# Editing a nanobody against ClpB

The target is the Clp protease ClpB from Gammaproteobacteria, possibly a single domain of it.

Target sequence: MARILATIPDLQSGEYLHVLHRMEPHFLYPILTREGYTWLTQPGRDVPVEIYIWRTHDAKAEAAARAETR

Starting nanobody, numbered sequentially along the chain: QVQLQESGGGLVQPGGSLRLSCAASGLTSSIYTMGWFRQAPGKEREFVAMISWSGSRIDYADSVKGRFTISRDNGKNTVYLQMDSLKPEDTAVYYCAANLNGIRSSNPLRAFDSWGQGTQVTVSS

This is the structural model for those sequences.
């Protein structure tokens, strides 16, 4: 969780973060909302959980991240 | 905490083939993804290919699709780049890269946190 929070401020316009994680980080989600990030969590291919994180209202980043989840 | 060593570079004629290897040592259990980048003289470093730890997720730059194949051998902690139908435009220093923290930017240039020293590939008549 700490590494995710340290990394998300570096996101540029149009970018998302792809996170490979061992469990769903429920405590992360309120922080993401408060800090202006949106996310999508799904079962992972290589790990139990994959999470895509982007700046809220970044339509390009959202479209790119959602394309990875299909 | 992970060391990456590239090998397999050299001089080859247009249309020829080379196979690059990147051996990982150290804390290799922390590797989530490995990939290849290249940098030609006077140009920016560019993404070539990547492969996830399981091999289930593979991606290529458009310029190499259909000609290059990334693969891995988990028993040897090694990734390979098979380069076929080589062109003079493929001439570059090729760098191996790894993602150790499981957190990847969608920008490939910021998606990797460990780098090898590079191996020269020259495609010339």
């Amino acid at each position: 969780m700490a590494r995710i929070l340290a990394t998300i401020p570096d996101l540029q316009s149009g970018e998302y973060l792809h996170v490979l994680h061992r469990m769903e980080p429920h405590f992360l989600y309120p922080i993401l909302t408060r800090e202006g990030y949106t996310w999508l969590t799904q079962p992972g291919r290589d790990v139990p959980v994959e999470i895509y994180i982007w700046r809220t209202h970044d339509a390009k980043a959202e479209a790119a991240a959602r394309a990875e989840t299909r | 905490q992970v060391q990456l060593q590239e090998s397999g570079g050299g001089l080859v004629q247009p249309g020829g083939s080379l196979r690059l290897s990147c051996a990982a040592s150290g804390l290799t259990s922390s590797i989530y993804t490995m990939g290849w980048f290249r940098q030609a003289p006077g140009k920016e470093r560019e993404f070539v290919a990547m492969i996830s730890w399981s091999g289930s997720r593979i991606d290529y730059a458009d310029s190499v699709k259909g000609r290059f194949t990334i693969s891995r051998d988990n028993g040897k902690n090694t990734v390979y780049l098979q380069m076929d139908s080589l062109k003079p435009e493929d001439t570059a220093v090729y760098y191996c890269a790894a993602n150790l923290n499981g957190i990847r930017s969608s920008n490939p240039l910021r998606a990797f946190d460990s780098w090898g020293q590079g191996t020269q590939v020259t495609v010339s008549s």

All structures and binding outcomes here are computed, and none is measured.

## S106G

The binder's S106, in CDR3, rests against target Y16 and hydrogen-bonds to its backbone. What is the expected effect of S106G?

It is expected to diminish binding, so the starting design remains the parent. Glycine keeps no stable contact, and the binder's I103 and N107 let go of target V19 and E15, respectively. Serine probably steadies this stretch of the loop.

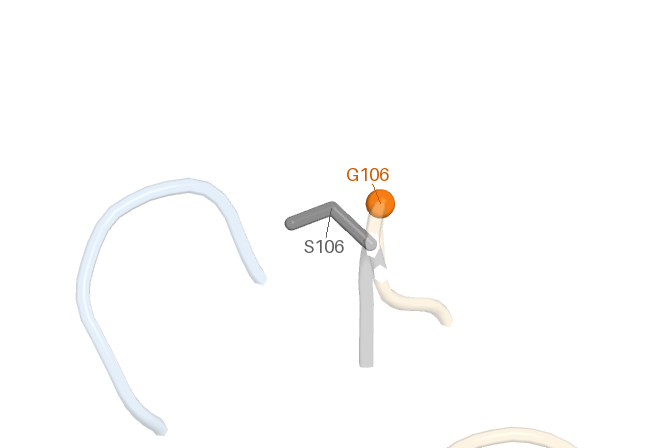
S106G, with the old binder laid onto the new pose and no target residue near enough to draw; close-ups show old side chains gray, new ones orange and target residues blue. Only one of the repeated predictions is pictured each time, with dashes for its possible hydrogen bonds; the text counts only contacts that most of the models share.

## W53R

In CDR2, the binder's W53 only grazes target D46. What is the verdict on W53R?

The prediction is neutral, and the parent stays. Arginine also just brushes D46, forming no salt bridge, although binder S54 gains a backbone hydrogen bond there. Opposite charges likely need closer contact to help.

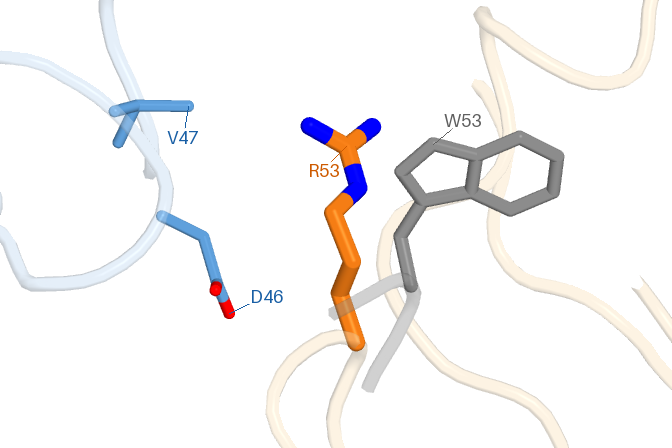
W53R beside target D46 and V47.

## S105L

The binder's S105, in CDR3, lies near target E15, Y16 and L17 but hardly meets them. Could S105L boost binding?

Yes, predicted binding improves, and this candidate becomes the parent. Leucine packs against target L17, probably covering a nonpolar surface that serine leaves open. Binder R104 now leans on target H18, and binder R110 reaches target Q12 and the D10 backbone, although the hydrogen bond from binder N107 to target E15 goes.

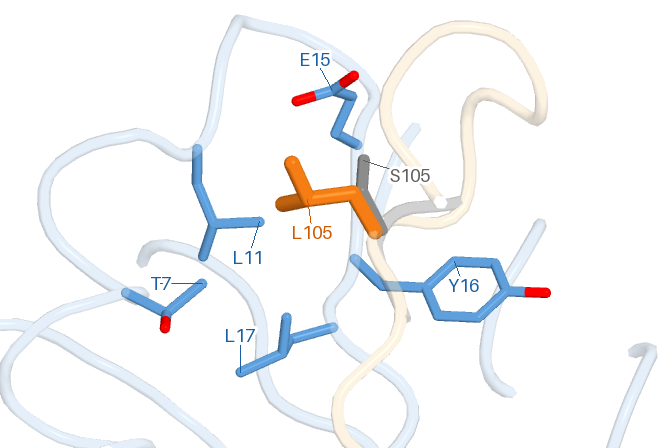
S105L with target T7, L11, E15, Y16 and L17.

## N101T+R104F+L105F

In the parent's CDR3, N101 rests on target R3 and L105 on target L17. Binder R104 packs against target H18 and hydrogen-bonds to it, both backbone to backbone and through a side chain. What should N101T+R104F+L105F do to binding?

The model expects stronger binding, and all three edits pass into the new parent. T101 still meets R3. F104 keeps the backbone bond and lies across target H18 and L20, while F105 spreads over target T7, D10, L11, E15 and L17. Broader nonpolar packing plausibly explains the gain, but no single edit can take the credit.

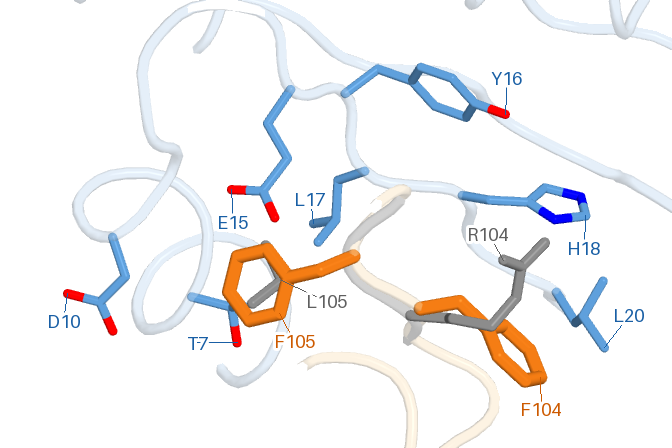
L105F and R104F with target T7, D10, E15, Y16, L17, H18 and L20.

## S106K

The parent's S106 still sits snugly against target Y16, bonded to its backbone. How does S106K fare?

It is predicted to be highly detrimental. Lysine merely skims target E15, Y16 and E68, and the hydrogen bonds to Y16 disappear. Binder S56 also loses its backbone bond to target R45. A long side chain probably cannot fit where serine does, even with acidic residues nearby.

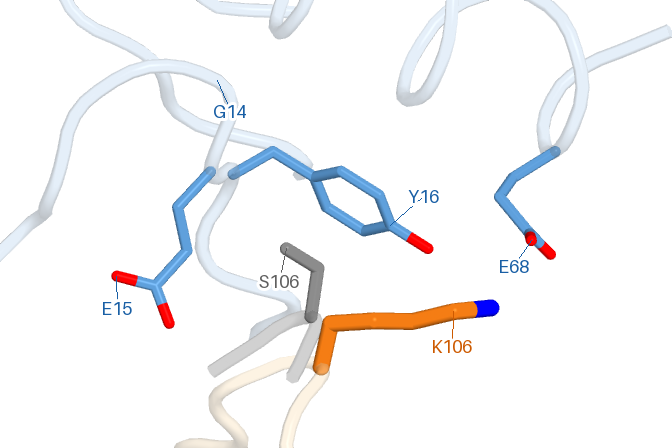
S106K near target G14, E15, Y16 and E68.

## S54T+F105Y+R110Y

Binder S54, in CDR2, hydrogen-bonds to target D46, and F105 covers the patch around target L11 and L17. Binder R110, in CDR3, forms a salt bridge with target E15, lies against Q12 and bonds to the D10 backbone. Could S54T+F105Y+R110Y strengthen binding?

No, predicted binding falls sharply. T54 keeps its bond and adds packing on D46, and Y105 holds the patch apart from E15, but Y110 finds no lasting contact. Losing arginine's charge and hydrogen bonding is a likely cause, though this candidate does not isolate it.

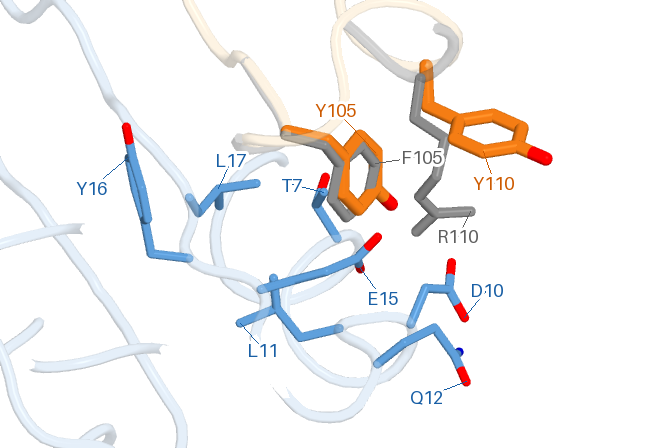
F105Y and R110Y with target T7, D10, L11, Q12, E15, Y16 and L17.

## Y32W+F104P+F105G

The binder's Y32, in CDR1, leans on target L20. Binder F104 pairs its backbone with target H18 and packs over H18 and L20, while F105 fills the patch around L17. What is the expected effect of Y32W+F104P+F105G?

Binding is expected to drop steeply. The model cannot place this candidate with confidence, so its contacts are unknown. Proline has no backbone NH to donate and glycine no side chain to pack, so either could undermine CDR3. The larger tryptophan may also contribute.

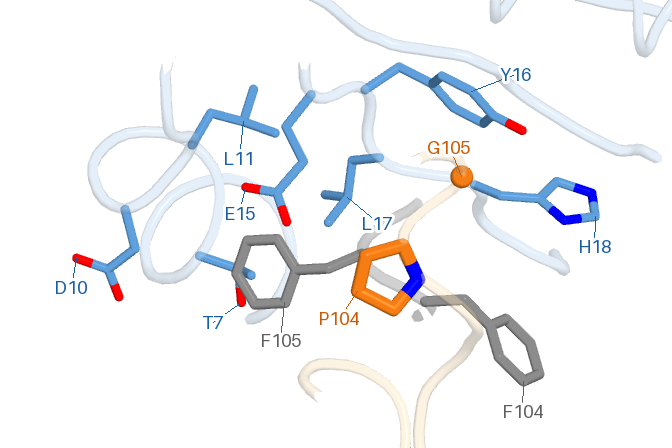
F105G and F104P laid onto the parent's pose, with target T7, D10, L11, E15, Y16, L17 and H18.

## S52Q+T101D+G102F

Binder S52, in CDR2, is only just within reach of target D46. In CDR3, T101 touches target R3, and G102 pairs backbone to backbone with target L20. What is the verdict on S52Q+T101D+G102F?

It is strongly detrimental in the prediction. Yet D101 forms a salt bridge with R3, F102 keeps the backbone bond while packing on target R3, V19 and L20, and Q52 brushes target H18. Apart from a lost bond between binder S56 and target R45, the contacts do not explain the drop. Replacing glycine may strain the loop.

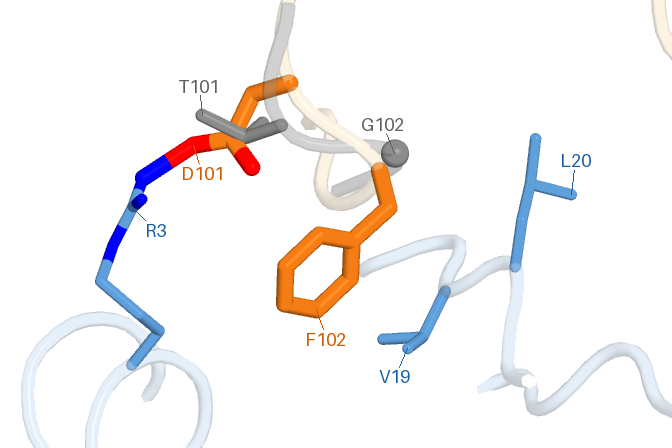
G102F and T101D with target R3, V19 and L20.

## R110K

The parent's R110 engages target D10, Q12 and E15. Could R110K, which keeps the positive charge, improve binding?

No, the model expects weaker binding. Lysine preserves the E15 salt bridge and the bond to the D10 backbone but misses Q12, and binder F105 slips off E15. Charge alone seems insufficient, and arginine's broad, flat end probably fits this loop better.

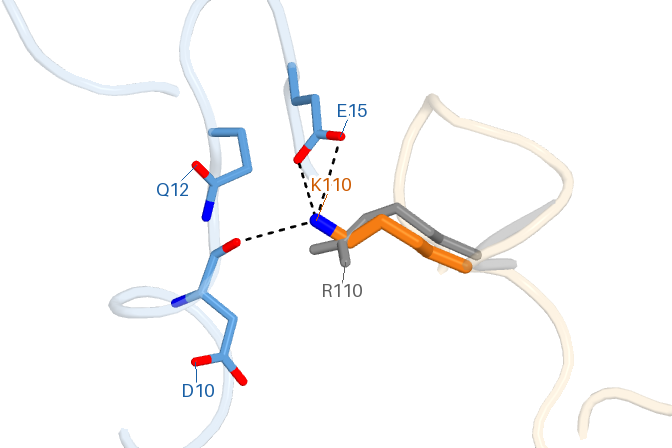
R110K with target D10, Q12 and E15.

## W53R+S54T+T101D

In this parent, W53 packs against target D46, S54 hydrogen-bonds to it, and T101 rests on target R3. What should W53R+S54T+T101D do?

These edits are expected to diminish binding. R53 makes only glancing contact with D46, while T54 both bonds to and packs against it. D101 touches R3, this time without a salt bridge. Neither new charge finds a firm partner, which may matter, but the cost cannot be assigned to one edit.

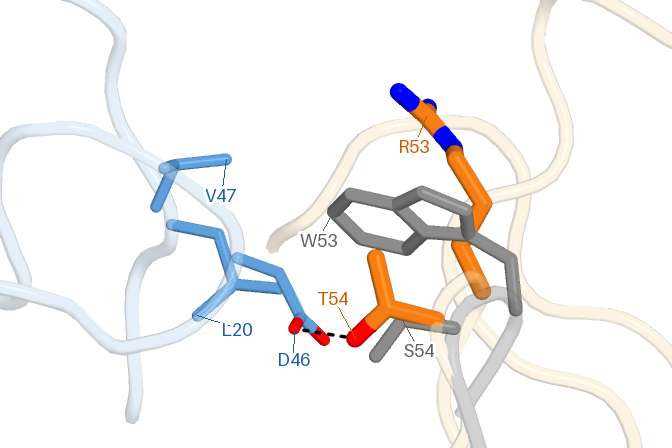
S54T and W53R with target L20, D46 and V47.

## Y32L+S106G+R110T

Binder Y32 lies against target L20, S106 holds target Y16, and R110 engages target D10, Q12 and E15. How does Y32L+S106G+R110T fare?

Predicted binding is much poorer. L32 scarcely reaches target L20 and V47, G106 retains only the backbone bond to Y16, and T110 has no steady partner. Binder F104 and F105 also lose their packing on target H18 and E15, respectively. Shortening several side chains likely loosens the whole grip, in line with the earlier cost of S106G alone.

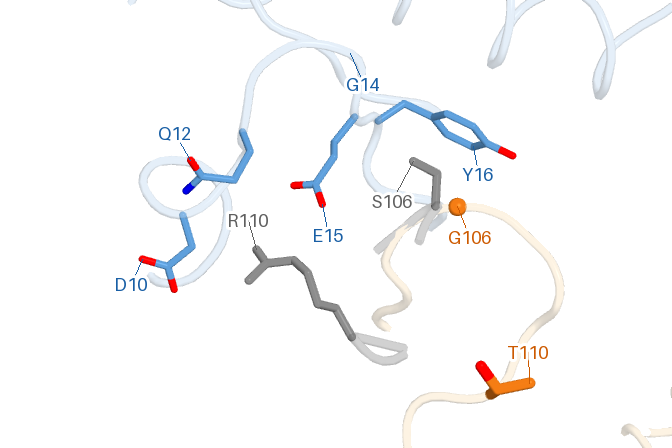
S106G and R110T with target D10, Q12, G14, E15 and Y16.

## S52A+I103L+F104D

The binder's I103, in CDR3, nestles between the target's helix (R3, I4, T7) and strand (L17, V19). Binder F104 covers target H18 and L20, and S52 grazes target D46. Could S52A+I103L+F104D boost binding?

No, binding is predicted to weaken greatly. L103 loses T7 and L17, D104 stays on H18 but leaves L20, and A52 makes no steady contact. Isoleucine's branching may suit the groove better, and a charge beside L20 may be unwelcome, but neither idea is tested alone.

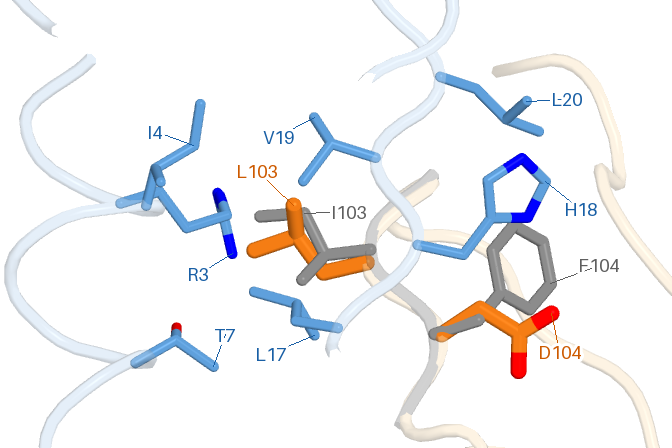
I103L and F104D with target R3, I4, T7, L17, H18, V19 and L20.

## F105Y

The parent's F105 packs against target T7, D10, L11, E15 and L17. What is the expected effect of F105Y by itself?

It is expected to make little difference, so the parent stays. Tyrosine keeps the same packing and adds a hydrogen bond to the T7 backbone. The ring appears to do the work, and the new bond may only repay the cost of removing water from the hydroxyl. This points toward the other edits, most plausibly R110Y, to explain the outcome of S54T+F105Y+R110Y.

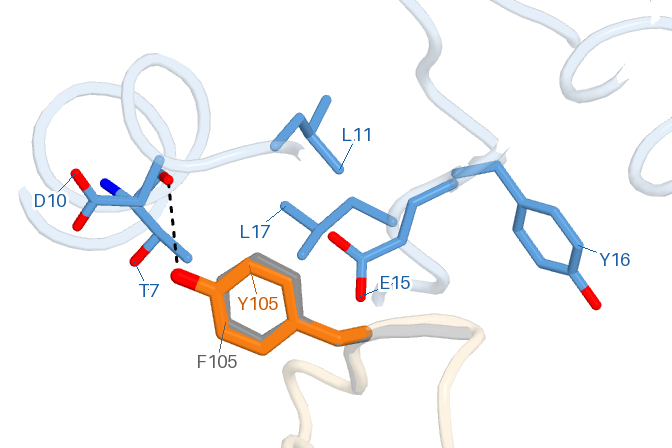
F105Y with target T7, D10, L11, E15, Y16 and L17.

## F104L

Binder F104 lays its ring over target H18 and L20 while its backbone pairs with H18. What is the verdict on F104L?

It is computed to be neutral, and the parent is kept. Leucine retains the backbone bond and the L20 contact but gives up packing on H18. Binder I103 loses target V19, while binder W53 and S54 gain backbone bonds to target D46. An aromatic ring seems dispensable here.

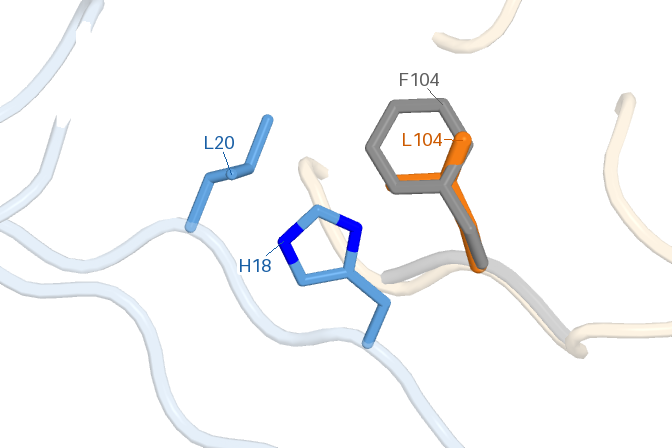
F104L with target H18 and L20.

## F104Q

The same F104 offers target H18 and L20 a nonpolar surface. Could the polar edit F104Q improve on it?

No, predicted binding stays about level, and the parent is unchanged. Glutamine keeps only the backbone bond to H18. Binder I103 again loses target V19, and binder W53 gains a backbone bond to target D46. Backbone pairing likely matters more here than side-chain packing, which suggests that F104 is not the main source of the gain from N101T+R104F+L105F.

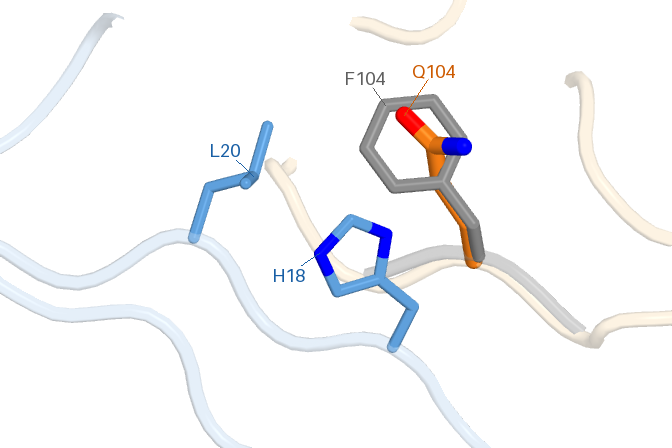
F104Q with target H18 and L20.

## S106R

Binder S106 tucks against target Y16 and bonds to its backbone. What should S106R do to binding?

It is expected to diminish binding severely. Arginine only skims target E15 and Y16, and binder F105 loses target L11. New contacts from binder Y32 to target R22 and V47 do not compensate. Together with glycine and lysine, this suggests that the site needs both serine's small size and its hydroxyl.

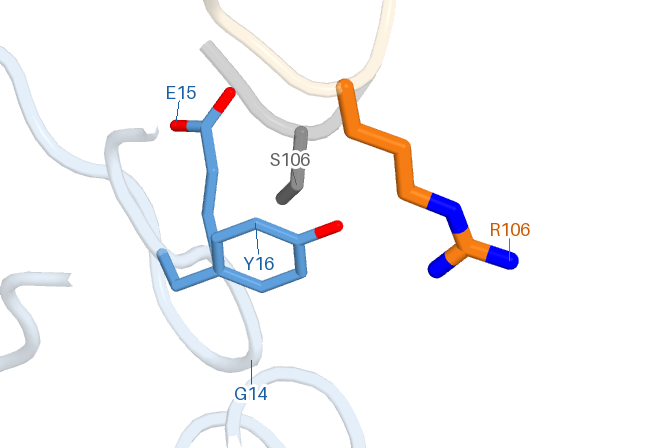
S106R with target G14, E15 and Y16.

## L109A

The binder's L109, in CDR3, has no lasting contact with the target. How does L109A fare?

It is predicted to be detrimental. Alanine makes no steady contact either, so the interface does not explain the loss. Leucine may support the shape of CDR3 from within the nanobody.

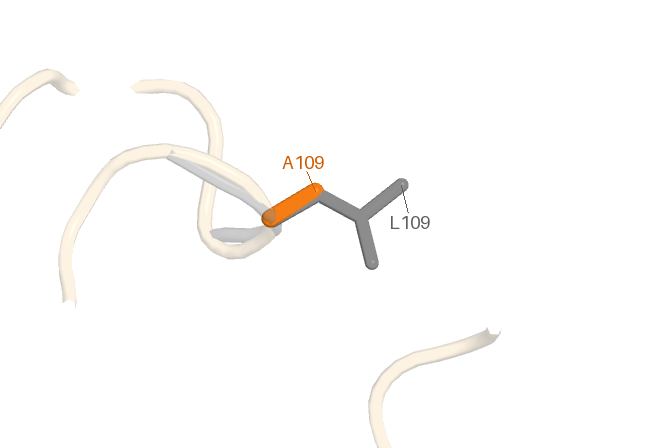
L109A, with no target residue close enough to draw.

## F105S

The parent's F105 spans target T7, D10, L11, E15 and L17. Could F105S, which restores the starting residue, boost binding?

No, the model expects a large loss. Serine hardly reaches target E15, Y16 and L17, and binder R110 loses its contact with target Q12. This isolates position 105 as a major contributor, probably because a large side chain covers the nonpolar patch and helps seat R110.

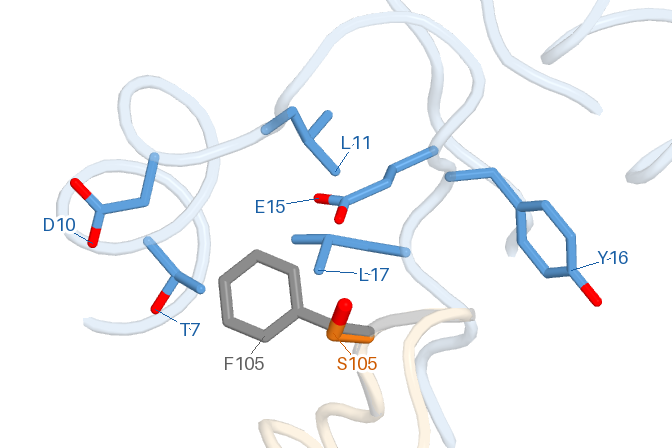
F105S with target T7, D10, L11, E15, Y16 and L17.

## What this target wants from a binder

The best design is the parent produced by N101T+R104F+L105F, which differs from the start by N101T+R104F+S105F. Its predicted binding is far better than the starting nanobody's, and its modelled interface is confident.

Final sequence: QVQLQESGGGLVQPGGSLRLSCAASGLTSSIYTMGWFRQAPGKEREFVAMISWSGSRIDYADSVKGRFTISRDNGKNTVYLQMDSLKPEDTAVYYCAANLTGIFFSNPLRAFDSWGQGTQVTVSS

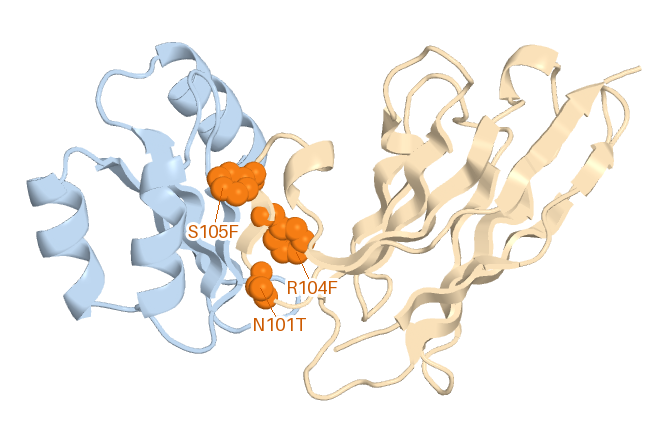
The whole final complex, with the target pale blue, the binder pale orange and the side chains that differ from the start as orange spheres.

The predictions favor a CDR3 that runs along the target's strand, with the backbones of binder G102, F104 and S106 paired to target L20, H18 and Y16. Binder I103 and F105 fill the space between that strand and the helix. Position 105 prefers a large, mostly nonpolar side chain: leucine improves on serine, and phenylalanine and tyrosine perform alike. Position 104 is more forgiving, accepting phenylalanine, leucine or glutamine.

They also favor serine at binder position 106, arginine at 110 facing target D10, Q12 and E15, and leucine at 109 despite its lack of steady target contact. Binder Y32 against target L20, T101 against target R3, and CDR2 against target R45 and D46 complete the interface, though their side-chain needs are less clear.

The predictions argue against shrinking binder positions 105 or 109, putting glycine or a long basic residue at 106, and replacing R110, even with lysine. Proline or aspartate at 104 and changes to G102 or I103 deserve caution, although they appear only in combinations. An extra hydrogen bond or salt bridge does not by itself ensure better predicted binding.